# Editing a minibinder against a Ferrovum BON domain protein

The target is a BON domain protein from an unclassified Ferrovum.

Target sequence: MKTVNFFKRSLCLALLAALTACATQTPYTAEEETADQKIKDQILENYKHEKYTFLGHVDVTVYKGTAILGGLVFEPADKDVALRDARKVEGVKEISDQIQIESNAY

Starting minibinder: SSFVDSLERMVREFESMPPEELSEEELEELFEILKEELLKNDTERVRRLIMRLKKTIRRYMAAAQ

Predicted structure:
């Protein structure tokens, strides 16, 4: 009778189930995608309402609450405005600043 | 042309004005028009006009503070 092999198989199945459960907690869900799109739309709305700052060439990408900001602005103060407008949006967990300043791009 | 020439004249006029004669409403309006022009027709000339107007706006804001 192979009772030792039976216990070893049960332990392996439990370990596989645990690994599968951890792996399934990282997928990008429709709820996350919808929340990310809402964040992106709000950031762009905030940019549109800036009276004295042109942010139309800032690229906004949001993934699982991380706002990745790229593209170009005219001067350092414009970047500060872009970061502030993104940071104040509800649901933003982290900001990745990849915005270039036009003088550095030339 | 003739439209961007008109925008440049307005920018130049505001550059010559002391801050107490400047209007926040007029500065906002001209800046909006320049932003729209830049999105429509991204030229070096329009980029320079935006930067010139930003200097005038900074002068206005410093005086209002």
């Amino acid at each position: 009778m192979k009772t030792v092999n039976f216990f070893k198989r049960s332990l392996c199945l439990a370990l596989l189930a645990a690994l599968t459960a951890c792996a399934t907690q990282t997928p990008y869900t429709a709820e996350e995608e919808t929340a990310d799109q809402k964040i992106k739309d709000q950031i762009l709305e905030n940019y549109k309402h800036e009276k004295y700052t042109f942010l139309g060439h800032v690229d906004v990408t949001v993934y699982k609450g991380t706002a990745i900001l790229g593209g170009l602005v005219f001067e350092p103060a414009d970047k500060d405005v872009a970061l502030r407008d993104a940071r104040k949006v509800e649901g933003v967990k982290e900001i990745s600043d990849q915005i270039q300043i036009e003088s550095n791009a030339y | 042309s003739s439209f961007v020439d008109s925008l440049e004249r307005m920018v130049r006029e505001f550059e010559s004005m002391p801050p107490e004669e400047l209007s926040e409403e007029e500065l906002e309006e001209l800046f909006e028009i320049l932003k729209e022009e830049l999105l429509k027709n991204d030229t070096e000339r329009v980029r320079r006009l935006i930067m010139r107007l930003k200097k005038t706006i900074r002068r206005y804001m410093a005086a209002a503070q």

Every structure and binding outcome here is predicted by computation, not measured.

## p.Glu28Gln/p.Arg47Phe

With p.Glu28Gln/p.Arg47Phe, the design is predicted to bind worse than the starting minibinder, which remains the running best. Originally, Glu28 in the binder's second helix forms a salt bridge with target Lys51, while Arg47 in its third helix pairs with target Glu102 and lies against target Phe74. Both replacements are neutral, so neither can keep its ion pair. No reliable pose emerges, and either edit could be responsible.

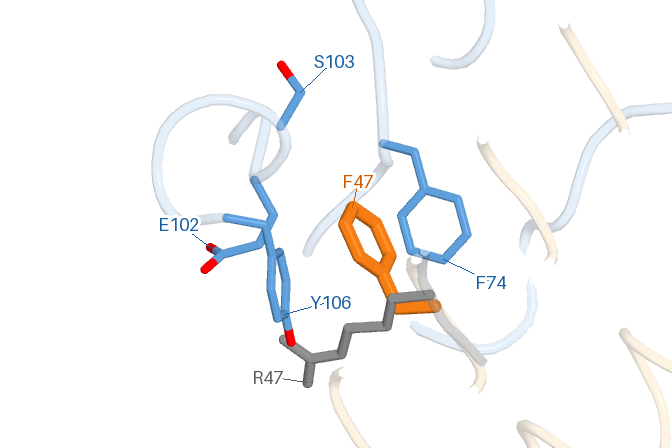
The p.Arg47Phe edit near target Phe74 and Glu102, with the old side chain gray, the new one orange and target residues blue. Each close-up shows one of several predicted models, with close polar atoms joined by dashes; only those that persist from model to model count as bonds in the text.

## p.Glu24Met/p.Phe31Glu

Predicted affinity is far lower for p.Glu24Met/p.Phe31Glu. In the running best, binder Glu24 makes a backbone hydrogen bond to target Tyr52, and binder Phe31 rests against the target loop at Lys51, Tyr52 and Thr53. The variant cannot be placed with confidence. I suspect the cost of putting a carboxylate where a ring was packed, though the methionine may contribute.

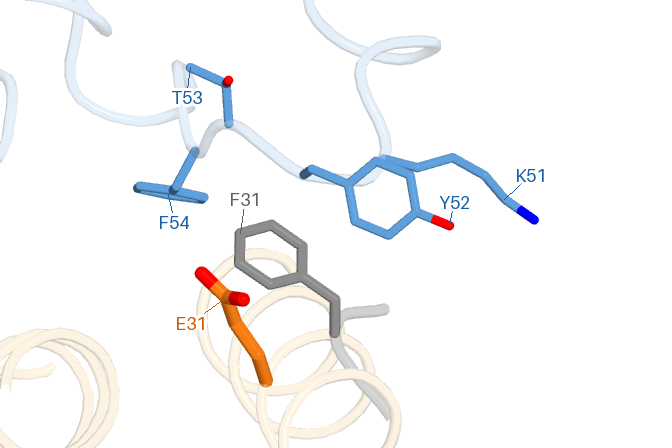
The p.Phe31Glu edit beside target Lys51, Tyr52, Thr53 and Phe54.

## p.Glu44Gln/p.Ile57Val

The p.Glu44Gln/p.Ile57Val design is predicted to bind better and becomes the running best. Both edits are in the third helix. Binder residue 44 has no persistent target contact before or after, and Val57 meets target Tyr52 as isoleucine did. Binder Ile50 and Lys54 actually lose some contacts, so the interface does not explain the gain. Removing a negative charge near target Glu102 is one possibility.

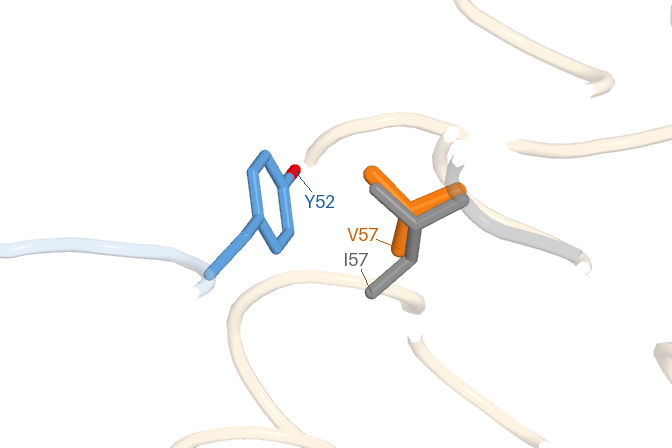
The p.Ile57Val edit next to target Tyr52.

## p.Arg47Lys/p.Met61Phe

Adding p.Arg47Lys/p.Met61Phe gives higher predicted affinity, and both edits carry forward. Binder Lys47 preserves the salt bridge to target Glu102 and packs against both that residue and target Phe74. Binder Phe61 replaces methionine against target Tyr52, where a ring may offer a firmer surface. Meanwhile, binder Gln44 gains a hydrogen bond to Glu102 and binder Ile50 returns to Phe74. The credit cannot be divided between the edits.

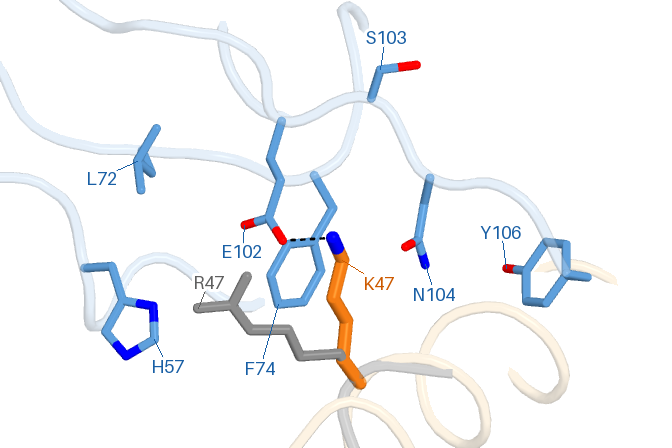
The p.Arg47Lys edit among target Phe74, Glu102 and Asn104.

## p.Asp42Glu/p.Arg58Gln

Predicted affinity is lower with p.Asp42Glu/p.Arg58Gln. In the loop between the binder's second and third helices, Asp42 only grazes target His57, whereas the longer glutamate packs against it and forms a hydrogen bond. But binder Gln58 scarcely reaches target Glu75, with which arginine made a salt bridge, and binder Lys47 and Met51 lose some packing. The lost ion pair plausibly outweighs the new bond.

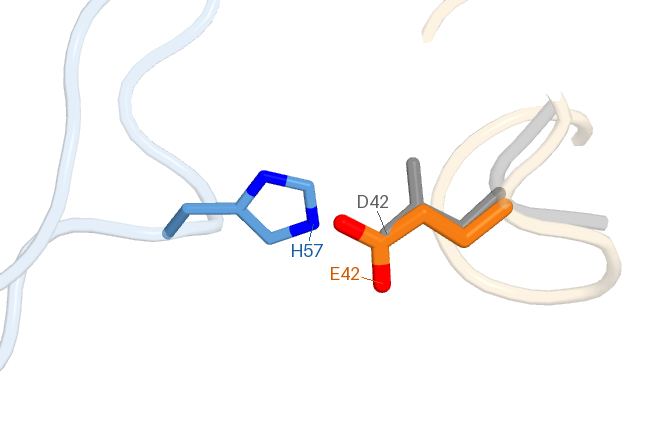
The p.Asp42Glu edit beside target His57.

## p.Met51Ile

On its own, p.Met51Ile yields a design predicted to bind worse. Met51, in the binder's third helix, stretches across target Phe74, Glu75 and Tyr106, while isoleucine retains only Phe74. Both side chains are hydrophobic, so the difference is probably shape: a residue branched close to the backbone lacks methionine's flexible reach.

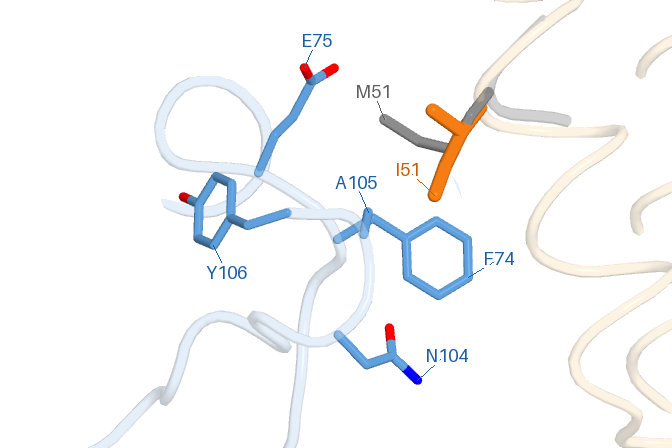
The p.Met51Ile edit near target Phe74, Glu75 and Tyr106.

## p.Leu38Thr/p.Asp42Ala

The design carrying p.Leu38Thr/p.Asp42Ala is predicted to bind far worse. Leu38, in the binder's second helix, normally sits against target Phe54 and Phe74, while binder Asp42 only brushes target His57. No dependable pose is found for the variant. The likelier cause is threonine, which is shorter and more polar than leucine and poorly suited to those rings, but the edits are not separated.

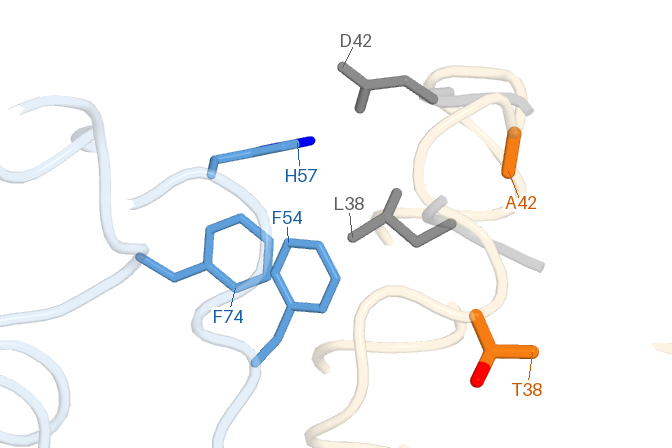
The p.Leu38Thr/p.Asp42Ala variant laid onto the earlier design's pose, with target Phe54, His57 and Phe74.

## p.Ile50Met/p.Phe61Trp

For p.Ile50Met/p.Phe61Trp, predicted affinity is lower. Binder Met50 keeps isoleucine's contact with target Phe74 and extends to target Phe54, and binder Trp61 stays on target Tyr52. Binder Met51 loses target Tyr106, but otherwise the contacts offer little explanation. Longer or bulkier side chains can touch more surface without fitting it better.

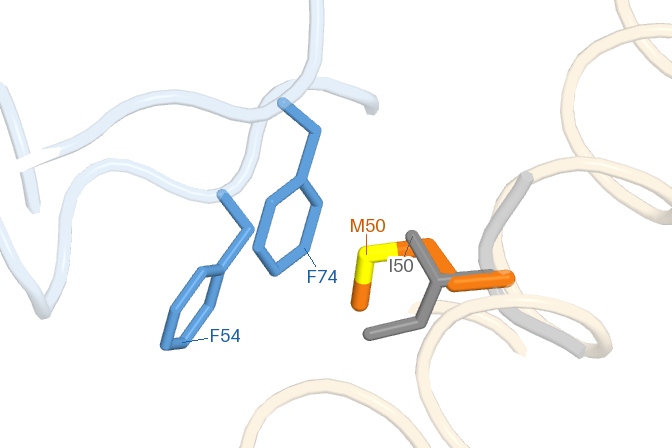
The p.Ile50Met edit near target Phe54 and Phe74.

## p.Lys47Leu

The single edit p.Lys47Leu leaves predicted affinity far lower, with no trustworthy pose. Binder Lys47 does double duty, laying its aliphatic stem against target Phe74 and offering its amine to target Glu102. Leucine could supply the hydrophobic part but not the charge. Together with the earlier phenylalanine variant, this suggests that the position needs a long, positively charged side chain.

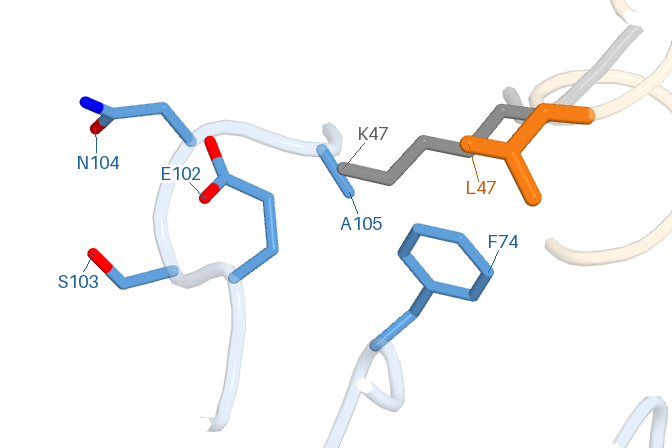
The p.Lys47Leu edit near target Phe74, Glu102 and Asn104.

## p.Glu28Tyr/p.Arg58Tyr

With p.Glu28Tyr/p.Arg58Tyr, the minibinder is predicted to bind far worse. Binder Tyr28 still lies against target Lys51 and Tyr52, but the salt bridge to Lys51 is gone. Binder Tyr58 reduces the ion pair with target Glu75 to a hydrogen bond, and binder Met51 slips off target Tyr106. Aromatic bulk appears to be a poor substitute for complementary charge at one or both positions.

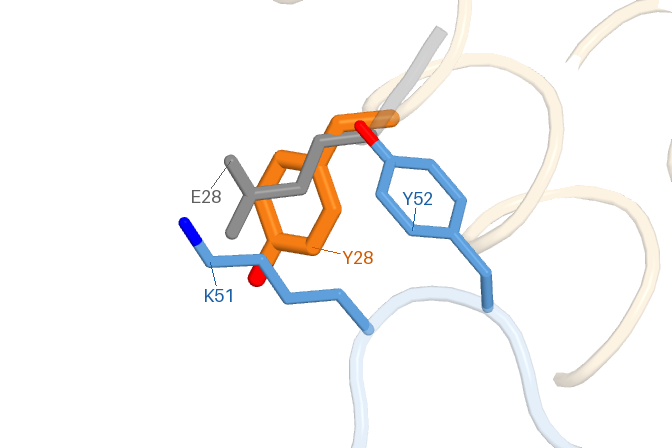
The p.Glu28Tyr edit beside target Lys51 and Tyr52.

## p.Arg52Tyr/p.Arg58Lys

Next, p.Arg52Tyr/p.Arg58Lys gives lower predicted affinity. Binder residue 52 makes no lasting target contact in either form, and binder Lys58 keeps the salt bridge to target Glu75. The neighbors shift, however: binder Lys54 gains packing against Glu75, while binder Met51 loses Glu75 and Tyr106, and binder Gln44 loses its bond to target Glu102. Arginine's longer, broader side chain may hold this region better, although an indirect effect from position 52 is also possible.

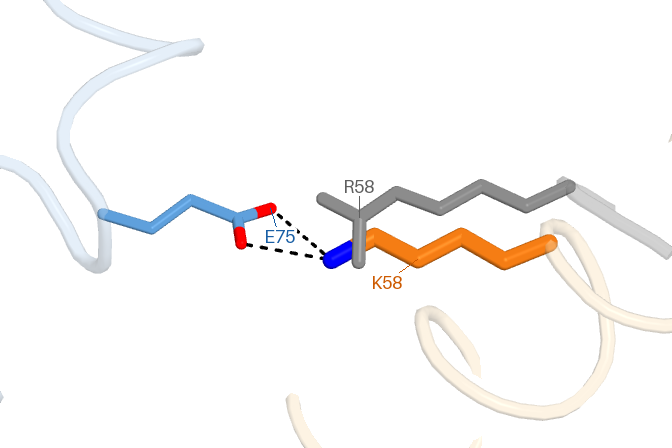
The p.Arg58Lys edit next to target Glu75.

## p.Leu39Glu/p.Gln44Met

The p.Leu39Glu/p.Gln44Met design is predicted to bind worse. Binder Glu39 still touches target Phe54, but brings a charge to a ring that leucine covered with hydrocarbon. Binder Met44 cannot reproduce glutamine's hydrogen bond to target Glu102 and only skims that residue and target Asn104. Each edit looks like a polarity mismatch, and either could account for the decline.

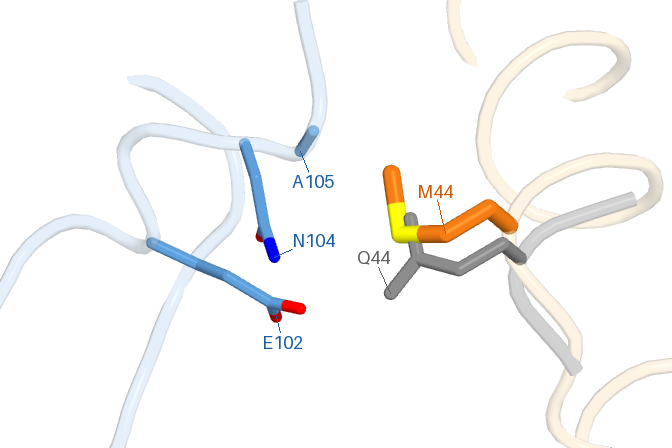
The p.Gln44Met edit near target Glu102 and Asn104.

## p.Leu49Ile/p.Ile50Leu

Predicted affinity is higher with p.Leu49Ile/p.Ile50Leu, making this design the running best. Binder residue 49 has no regular target contact either way, and binder Leu50 meets target Phe74 as isoleucine did. Binder Met51 loses target Tyr106 here too, so that contact is evidently dispensable. No added contact explains the gain, which may come from a subtler fit against Phe74 or within the binder.

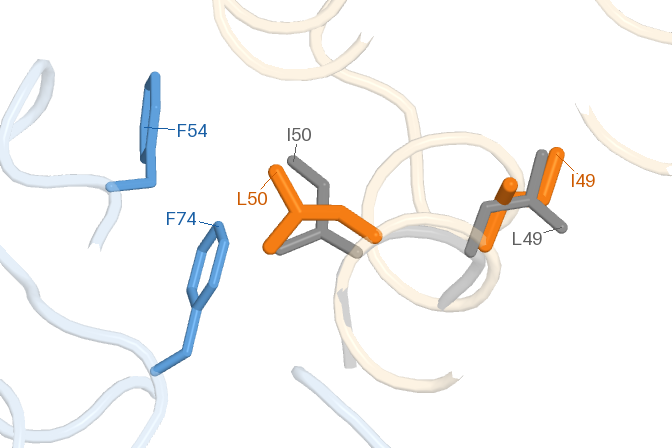
The p.Leu49Ile/p.Ile50Leu edits with target Phe54 and Phe74.

## p.Phe31Asn/p.Leu39Val

Introducing p.Phe31Asn/p.Leu39Val produces a design predicted to bind far worse. Binder Phe31 had covered target Lys51, Tyr52 and Thr53, and binder Leu39 had reached target Phe54. Both replacements are smaller, asparagine is also polar, and the pose becomes uncertain. As with Glu31, losing the ring is a likely cause, though again a second edit accompanies it.

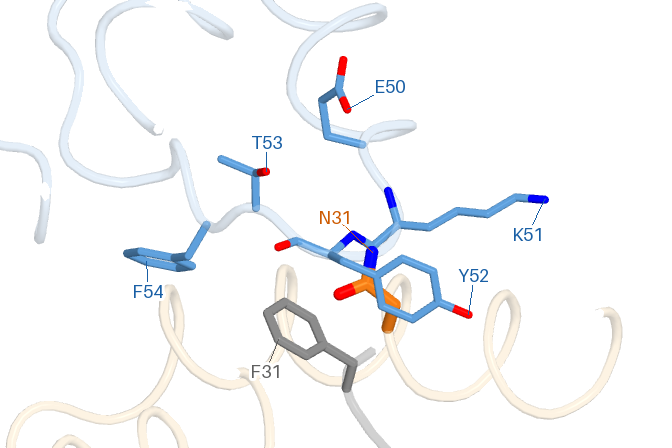
The p.Phe31Asn variant laid onto the earlier design's pose, beside target Lys51, Tyr52 and Thr53.

## p.Asp42Ser

With p.Asp42Ser alone, the design is predicted to bind better and takes over as the running best. By this stage binder Asp42 packs against target His57 and hydrogen-bonds to it, whereas serine makes only glancing contact. The contacts therefore do not explain the improvement. Serine may suit the binder's loop, or shedding a carboxylate may help near the target's acidic residues.

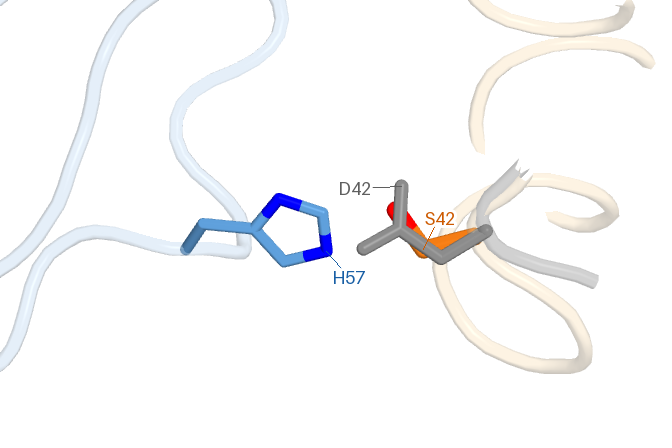
The p.Asp42Ser edit beside target His57.

## p.Lys35Gln/p.Arg58Tyr

Predicted affinity is far lower for p.Lys35Gln/p.Arg58Tyr. Lys35, in the binder's second helix, donates hydrogen bonds to the backbone of target Lys48 and Glu50 while resting on target Phe54. Glutamine keeps only the packing, perhaps because it is shorter and uncharged. Binder Tyr58 again trades the salt bridge with target Glu75 for a hydrogen bond. Both designs containing Tyr58 fare badly, but neither isolates it.

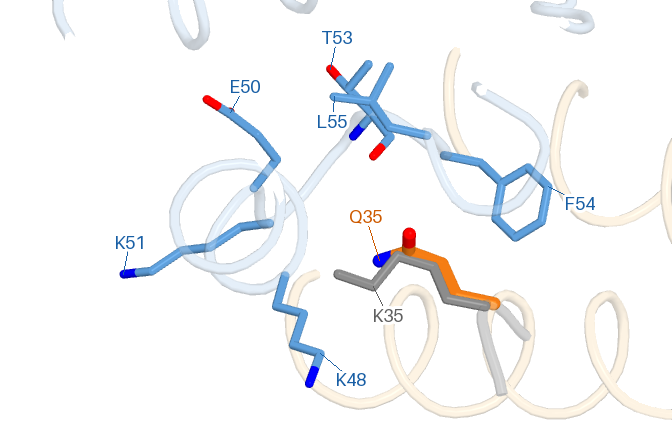
The p.Lys35Gln edit near target Lys48, Glu50 and Phe54.

## p.Phe31Tyr/p.Lys54Asn

The p.Phe31Tyr/p.Lys54Asn design is predicted to bind worse. Binder Tyr31 preserves the ring's contacts with target Lys51, Tyr52 and Thr53 and adds a hydrogen bond to the Tyr52 backbone. Binder Asn54, however, gives up lysine's salt bridges to target Glu75 and Asp78, leaving a hydrogen bond to Glu75. Losing the charge at this acidic patch seems the likelier cause, and tyrosine's own effect remains unknown.

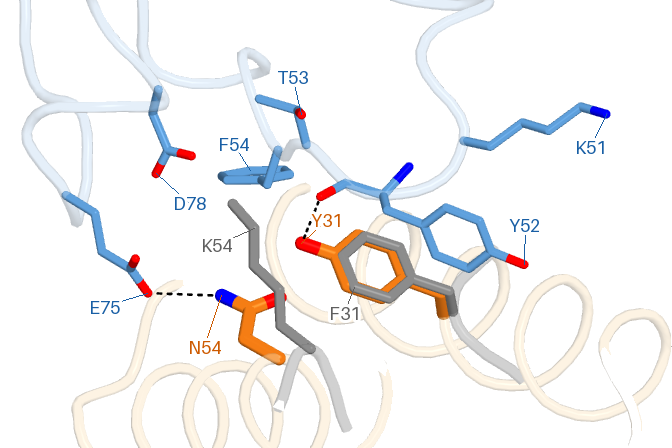
The p.Phe31Tyr/p.Lys54Asn edits with target Lys51, Tyr52, Thr53, Glu75 and Asp78.

## The resulting design

The best design overall carries p.Asp42Ser/p.Glu44Gln/p.Arg47Lys/p.Leu49Ile/p.Ile50Leu/p.Ile57Val/p.Met61Phe. It is predicted to bind far better than the starting minibinder, with a confidently modelled interface.

Final sequence: SSFVDSLERMVREFESMPPEELSEEELEELFEILKEELLKNSTQRVKRILMRLKKTVRRYFAAAQ

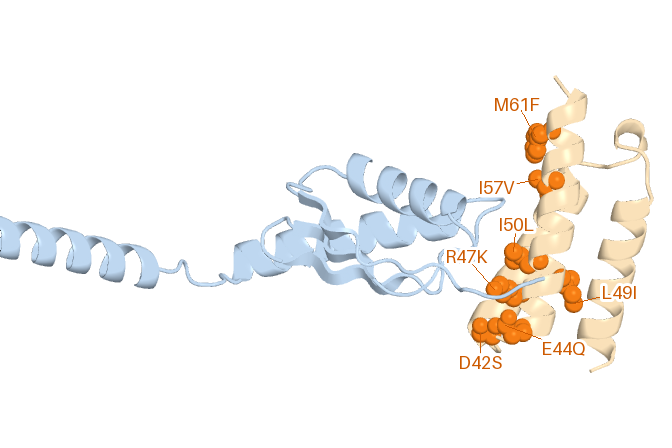
The whole final complex, with the target pale blue, the binder pale orange and side chains that differ from the start as orange spheres.

## What this target wants from a binder

The predictions favor hydrophobic cover for the aromatic residues in the target's loops. Binder Phe31, Val57 and Phe61 meet target Tyr52, binder Leu38 and Leu39 meet target Phe54, and binder Leu38, Leu50 and Met51 meet target Phe74. A ring appears to suit position 31, and a long, flexible side chain position 51.

Around that packing, they favor complementary charges: binder Glu28 for target Lys51, binder Lys47 for target Glu102, binder Lys54 for target Glu75 and Asp78, and binder Arg58 for Glu75. Binder Lys35 reaches the target backbone at Lys48 and Glu50. At binder positions 42 and 44, neutral serine and glutamine accompany higher predicted affinity.

The predictions argue against neutralizing those charged residues, shrinking or charging the hydrophobic ones at 31, 38 and 39, and adding bulk merely to gain contacts. Most of this evidence comes from paired edits, so the firmest lessons are the isolated ones: Lys47 over leucine, Met51 over isoleucine and Ser42 over aspartate.